An exposed phenylalanine in the C-terminal half of the myosin-ID light chain from Dictyostelia marked the site, amid a patch of leucine, isoleucine and methionine side chains. A three-helix minibinder of 94 residues laid its second helix across this patch, while its first and third helices reached the target's N-terminal half.

Target sequence: MASKLNEEAQSEFKEGFALYDGNKDGKLEAAELANTLRWLGQNPSQSEINEILREFGSNNQMGVDGLFNYLGRKVVDDFDEKEIIEAFQVFDKDGKGMIGASDLRHILTNLGERLPEEQVEEMLRQAVGSGDGAINYEPFVRNMLKK

Starting binder: SRRVIERAERVVALNIIRFGRVEEEVRGDPRLHRLAKEIAELGLKAVFRALFFLFTGDDPEARRRLIRFIDEAIKPLSATQAEIERLLEERRRR

Predicted complex (target, then binder):
Amino acid sequence: MASKLNEEAQSEFKEGFALYDGNKDGKLEAAELANTLRWLGQNPSQSEINEILREFGSNNQMGVDGLFNYLGRKVVDDFDEKEIIEAFQVFDKDGKGMIGASDLRHILTNLGERLPEEQVEEMLRQAVGSGDGAINYEPFVRNMLKK
Amino acid sequence: SRRVIERAERVVALNIIRFGRVEEEVRGDPRLHRLAKEIAELGLKAVFRALFFLFTGDDPEARRRLIRFIDEAIKPLSATQAEIERLLEERRRR
């Protein structure tokens, strides 16, 4: 029996629902449902969102009860650093456990929301330390997650 | 709220891994390869930012900014995945 985890998950489900229920009408549109499920650790495709809405929703919207019915059928995995480390491995072409600091700086400064330069420098300092321009990402990830 | 950020990181990390696999499938198409690579890079930026916020603590304003940033990173990942799937389907057409 996973009652404590299920109770905690139920509280998180309500939190996610409220977070993305933009007009506070107790219903999630397709995009809001997609964001809610992603916040809860799932990665549904658009067709999966449509199926979920068809089965558990009403008028192409998802209410709280529908969301709980859908999620009651799912197993939610515990968070694990392994997947984070594997994501970094996608960028580690040589398999040496390292990512070049210049590559990371490019990503941090040129894509999406522009970050303040001092924030980027602090992030790189934490990741590289006194290093020679590369990030040892496994220890970095473990250190950042240890609390 | 810490678990919220950790779950968002997990979703983004899974998309980065998926795009790494898709990148190999589309290697022969420079447009699709570039698109997959750029979205994976955006995903790594989101993971890095989330790790940094988890390490430095959580306040309501930083949390709202992080959630918005992750939403912005996830949207392009989902859109790019759909676009790649559509273009791959076009290549298979008869």

Every structure here was computed, and every verdict on binding came from a prediction rather than a measurement. Each step made one mutation in the incumbent, the best design up to that point.

## Step 1: binder Val47

The first mutation put histidine in place of Val47, which sat on helix 2 against that target phenylalanine, Phe88. The variant showed poorer predicted binding and was dropped. No reliable placement emerged for it, but a larger, polar ring probably fitted badly beside Phe88.

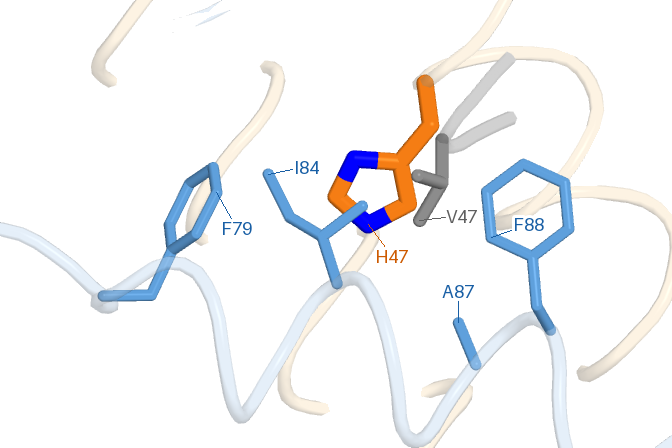
Histidine (orange) in place of binder Val47 (gray), with target Phe79, Ile84, Ala87 and Phe88 in blue. Each close-up shows one of several predicted models, with close polar atoms joined by dashes; the text counts only contacts that most of the models share.

## Step 2: binder Lys45

Next came phenylalanine in place of Lys45. This helix 2 lysine lay along target Ile107, Leu108, Leu111 and Leu115 and hydrogen-bonded to the backbone of Leu108, Leu111 and Glu113. Modelled binding strength seemed lower than for the incumbent, so lysine stayed. The new geometry was uncertain, though a phenyl ring could at best have replaced the packing, having no amine to offer backbone carbonyls.

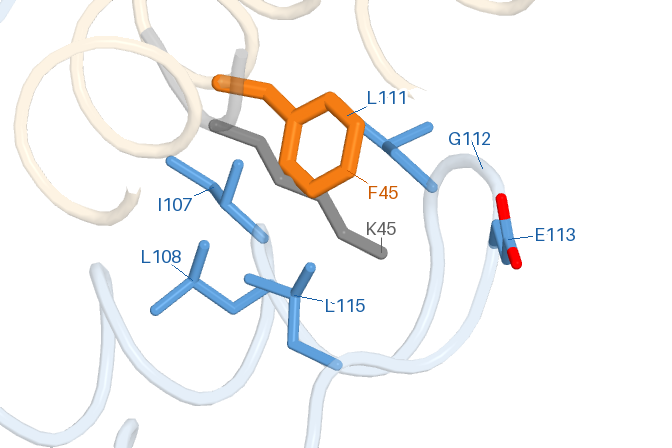
Phenylalanine in place of binder Lys45, with target Ile107, Leu108, Leu111, Glu113 and Leu115.

## Step 3: binder Leu44

Glycine was tried in place of Leu44, which rested on target Phe88 and Phe91 from helix 2. As a result, predicted affinity decreased sharply, and leucine was kept. The complex could not be modelled with confidence. Glycine presumably left both rings less covered and loosened the helix too.

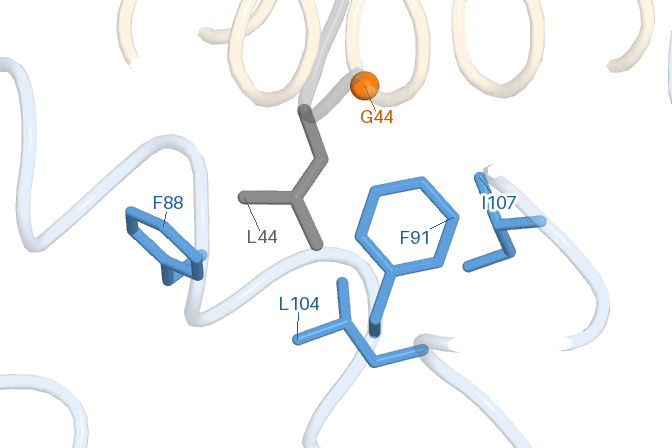
Glycine in place of binder Leu44, with target Phe88, Phe91, Leu104 and Ile107.

## Step 4: binder Glu9

On helix 1, phenylalanine went in place of Glu9, a neighbour of target Ile84. The calculation suggested essentially unchanged binding, and the incumbent stood. The ring touched target Ile84 and Leu145, and binder Phe55 reached target Lys147. Losses elsewhere may have offset this: binder Lys45 left target Ile107, and binder Asp71 lost its hydrogen bond to target Tyr20.

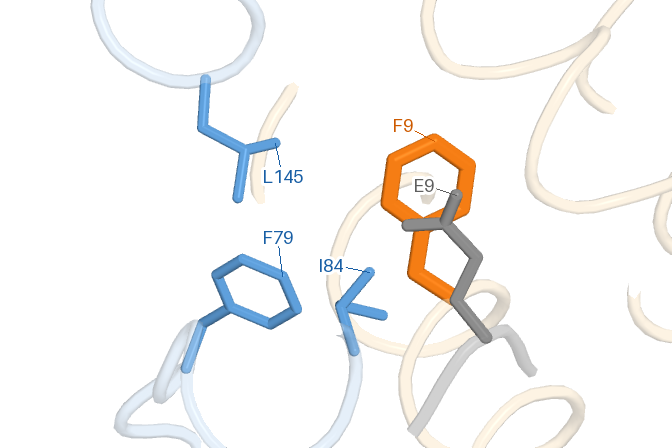
Phenylalanine in place of binder Glu9, with target Phe79, Ile84 and Leu145.

## Step 5: binder Glu41

This step put valine in place of Glu41, which lay on helix 2 against target Phe91, Ile107 and Leu111. The modelled interface was plausibly far less stable, and glutamate remained. There was no trustworthy structure to explain the loss among such hydrophobic neighbours. Valine may have been too short, or its branching unfavourable for the helix.

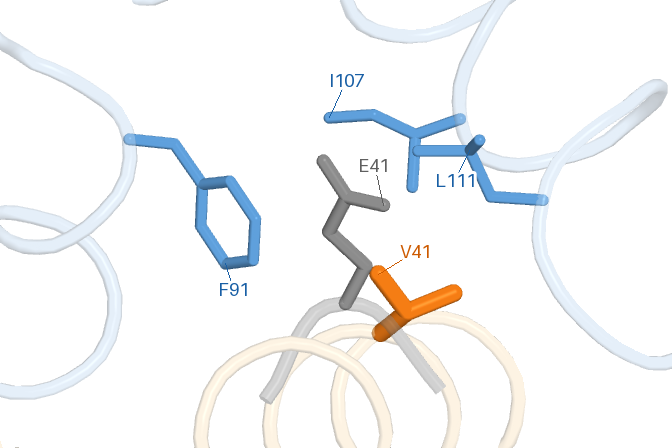
Valine in place of binder Glu41, with target Phe91, Ile107 and Leu111.

## Step 6: binder Phe55

Near the end of helix 2, lysine went in place of Phe55, which touched target Met144. The variant showed far better predicted binding and became the incumbent. Lysine kept that contact and added a hydrogen bond to the backbone of target Asn143. An aliphatic stem with a charged tip apparently suited this edge of the hydrophobic patch.

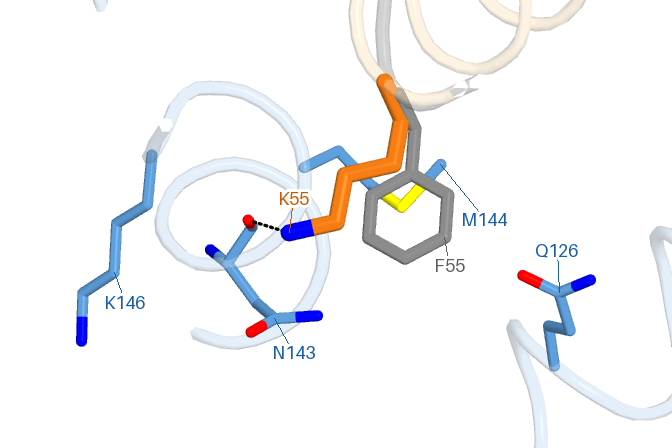
Lysine in place of binder Phe55, with target Gln126, Asn143, Met144 and Lys146.

## Step 7: binder Leu14

Arginine was tried in place of Leu14, which met target Glu83 from helix 1. Computed binding strength seemed about level with the incumbent, so it was not carried forward. Arginine formed a salt bridge with target Glu83 and a hydrogen bond to the backbone of target Gly41. Desolvating and ordering the long side chain may have cost what those bonds returned.

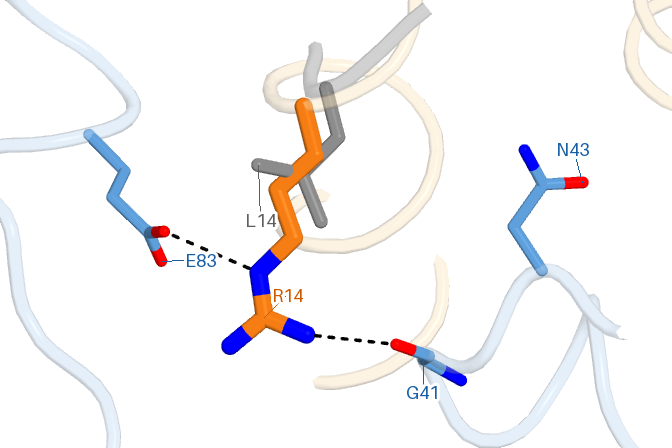
Arginine in place of binder Leu14, with target Gly41, Asn43 and Glu83.

## Step 8: binder Arg7

Leucine went in place of Arg7, a helix 1 residue that formed a salt bridge with target Glu12 and leaned on target Leu40. Predicted affinity fell steeply as a result, and arginine stayed. The variant had no dependable bound arrangement. The likely loss was the charge pair, which leucine could not supply.

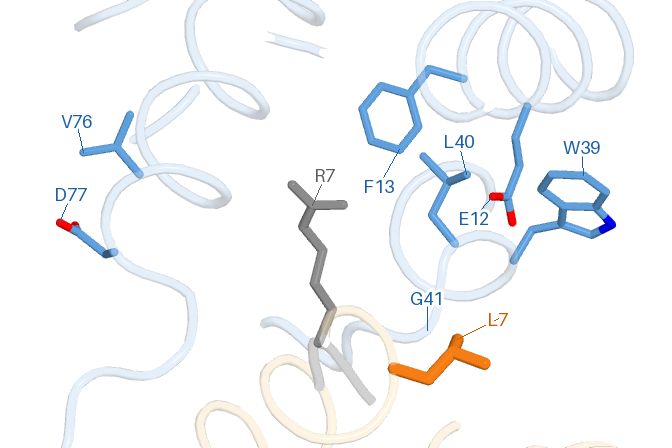
Leucine in place of binder Arg7, with target Glu12, Phe13, Trp39, Leu40 and Gly41.

## Step 9: binder Arg49

Glutamate in place of Arg49 reversed a charge on helix 2, where the incumbent's arginine touched target Leu115. The prediction suggested much the same binding, and the incumbent was retained. Glutamate still touched Leu115, so the contact probably depended on the methylene stem common to both side chains.

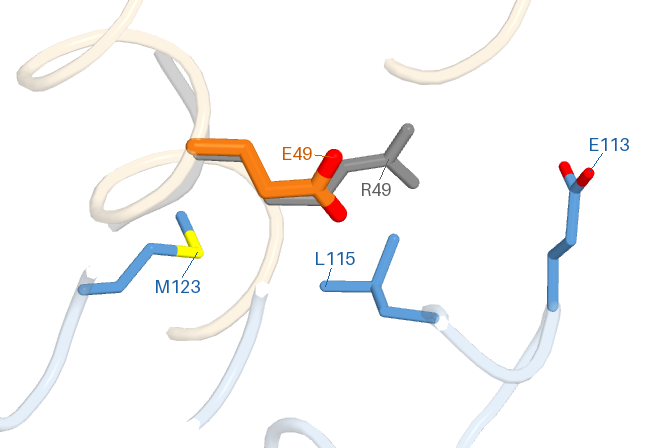
Glutamate in place of binder Arg49, with target Glu113, Leu115 and Met123.

## Step 10: binder Glu9

Methionine was put in place of Glu9, still beside target Ile84 on helix 1. The computed interface was plausibly more stable, and Met9 joined Lys55 in the incumbent. Methionine contacted both Ile84 and Phe79 of the target. Since phenylalanine had made little difference here, albeit in an earlier incumbent, a flexible reach toward Phe79 seemed more useful than hydrophobicity alone.

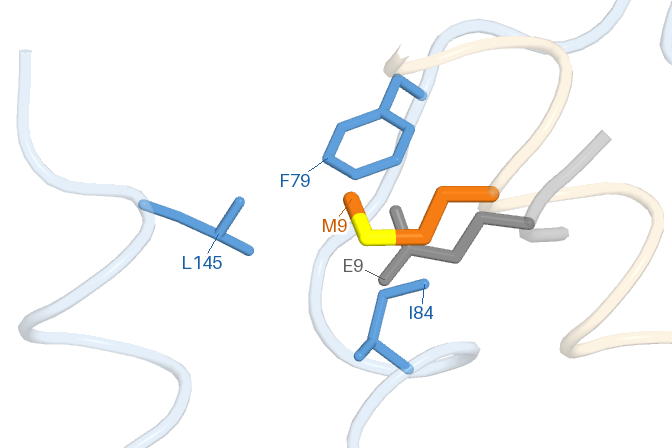
Methionine in place of binder Glu9, with target Phe79, Ile84 and Leu145.

## Step 11: binder Arg2

At the start of helix 1, methionine went in place of Arg2, which only grazed target Leu145 and Lys147. The variant showed practically unchanged predicted binding and was set aside. Methionine found no lasting partner on the target, consistent with a peripheral position that contributed little.

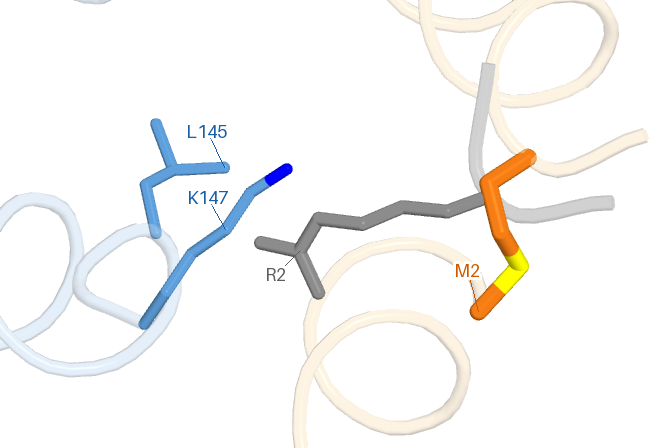
Methionine in place of binder Arg2, with target Leu145 and Lys147.

## Step 12: binder Leu51

Proline was tried in place of Leu51, which nestled among target Phe88, Met144 and Leu145 from helix 2. Predicted binding strength seemed far lower than for the incumbent, which stood. Of those partners proline kept only Met144. Despite some new contacts elsewhere, binder Phe48 also lost target Phe88, and binder Phe52 lost target Phe140. Proline, lacking an amide hydrogen, probably distorted the helix and displaced its neighbours.

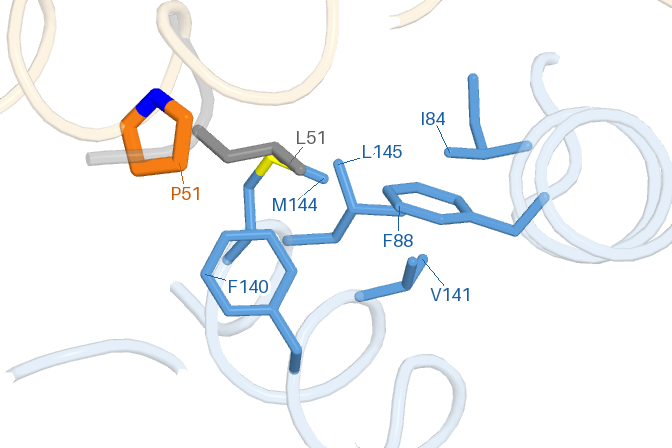
Proline in place of binder Leu51, with target Ile84, Phe88, Phe140, Met144 and Leu145.

## Step 13: binder Leu14

Glutamine went in place of Leu14, the helix 1 neighbour of target Glu83. Expected affinity roughly held, and leucine remained. Glutamine hydrogen-bonded to target Asn43 and Glu83, while binder Arg10 lost its packing against target Phe79 and Glu83. As with arginine, new polar bonds brought no net benefit, perhaps because they merely replaced bonds to water.

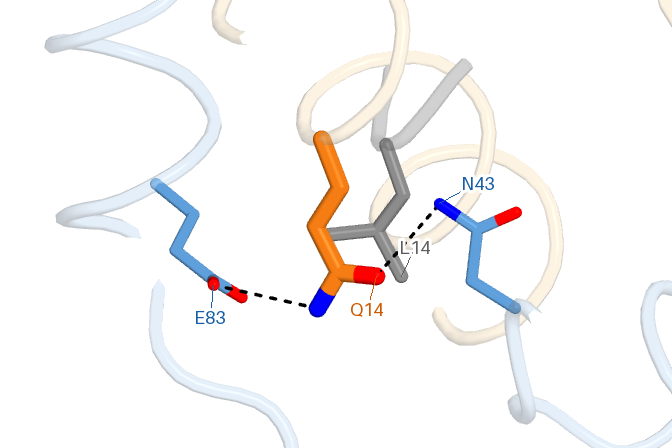
Glutamine in place of binder Leu14, with target Asn43 and Glu83.

## Step 14: binder Val11

This step put glycine in place of Val11, which pressed on target Arg38 and Gly41 from helix 1. The calculation suggested better binding, and Gly11 entered the incumbent. Glycine itself only brushed the target, but backbone hydrogen bonds appeared between binder Arg7 and target Gly41, and between binder Ala8 and target Trp39. Removing the side chain likely let the two main chains draw together.

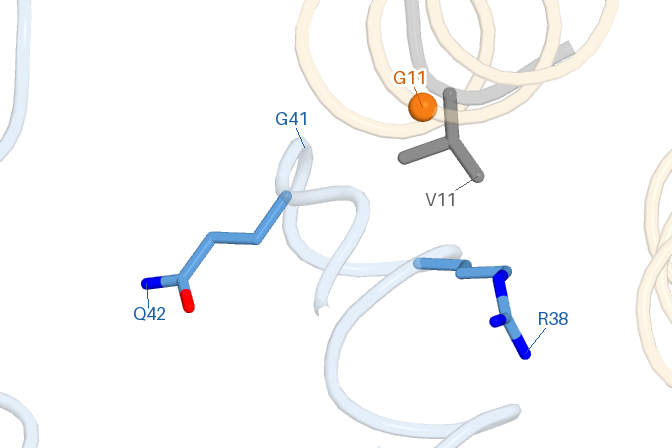
Glycine in place of binder Val11, with target Arg38, Gly41 and Gln42.

## Step 15: binder Asp71

On helix 3, alanine went in place of Asp71, which touched and hydrogen-bonded to target Tyr20. The predicted interface was plausibly more stable, and the mutation was kept. Alanine sat against target Leu19 and Trp39, and its backbone hydrogen-bonded to Tyr20. A methyl group probably suited this largely nonpolar surface better than a carboxylate, although contacts also shifted elsewhere.

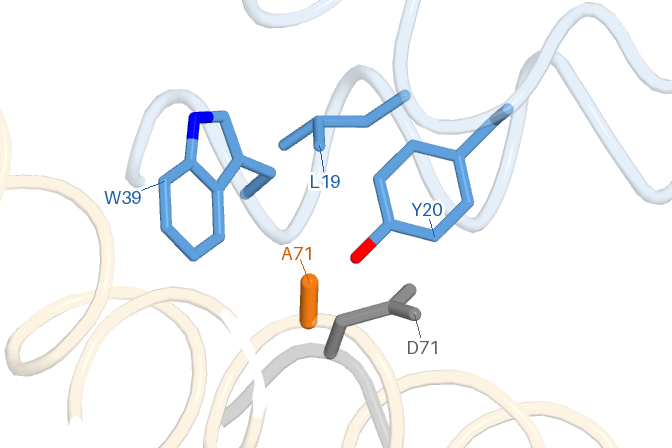
Alanine in place of binder Asp71, with target Leu19, Tyr20 and Trp39.

## What the target wanted

The best design carried methionine in place of Glu9, glycine in place of Val11, lysine in place of Phe55 and alanine in place of Asp71. Its predicted binding was far better than that of the start, and its interface was modelled with confidence.

Final binder: SRRVIERAMRGVALNIIRFGRVEEEVRGDPRLHRLAKEIAELGLKAVFRALFFLKTGDDPEARRRLIRFIAEAIKPLSATQAEIERLLEERRRR

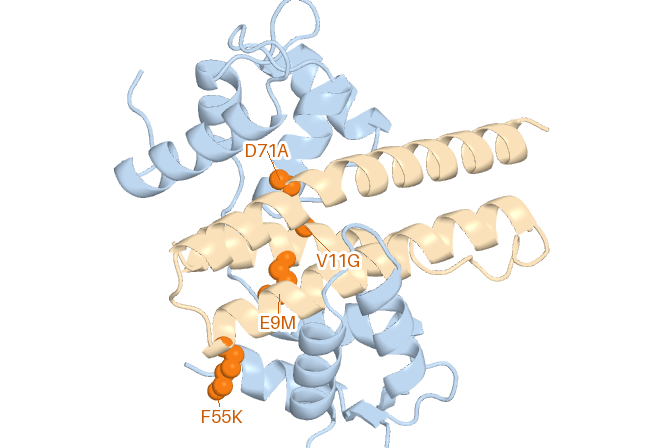
The final complex, with the target pale blue, the binder pale orange and the side chains that differ from the start as orange spheres.

The predictions favoured an unbroken helix 2 presenting large hydrophobic side chains to target Phe88 and its surroundings. Binder Leu44 and Leu51 served this role, as did Phe48 and Phe52, judging by contacts alone. Around that core they favoured long, charged binder residues: Lys45 and Lys55 to bond with target backbone, Arg7 to pair with target Glu12, and glutamate over valine at position 41. Elsewhere on the binder they preferred flexible methionine at 9, glycine at 11 where the backbones met, and small, nonpolar alanine at 71.

Binder positions 2, 14 and 49 were indifferent to the mutations tried. The changes to avoid, by these predictions, were proline within helix 2, histidine at 47, a purely hydrophobic replacement for Arg7 or Lys45, and glycine where a side chain covered the target's aromatic rings, as at 44.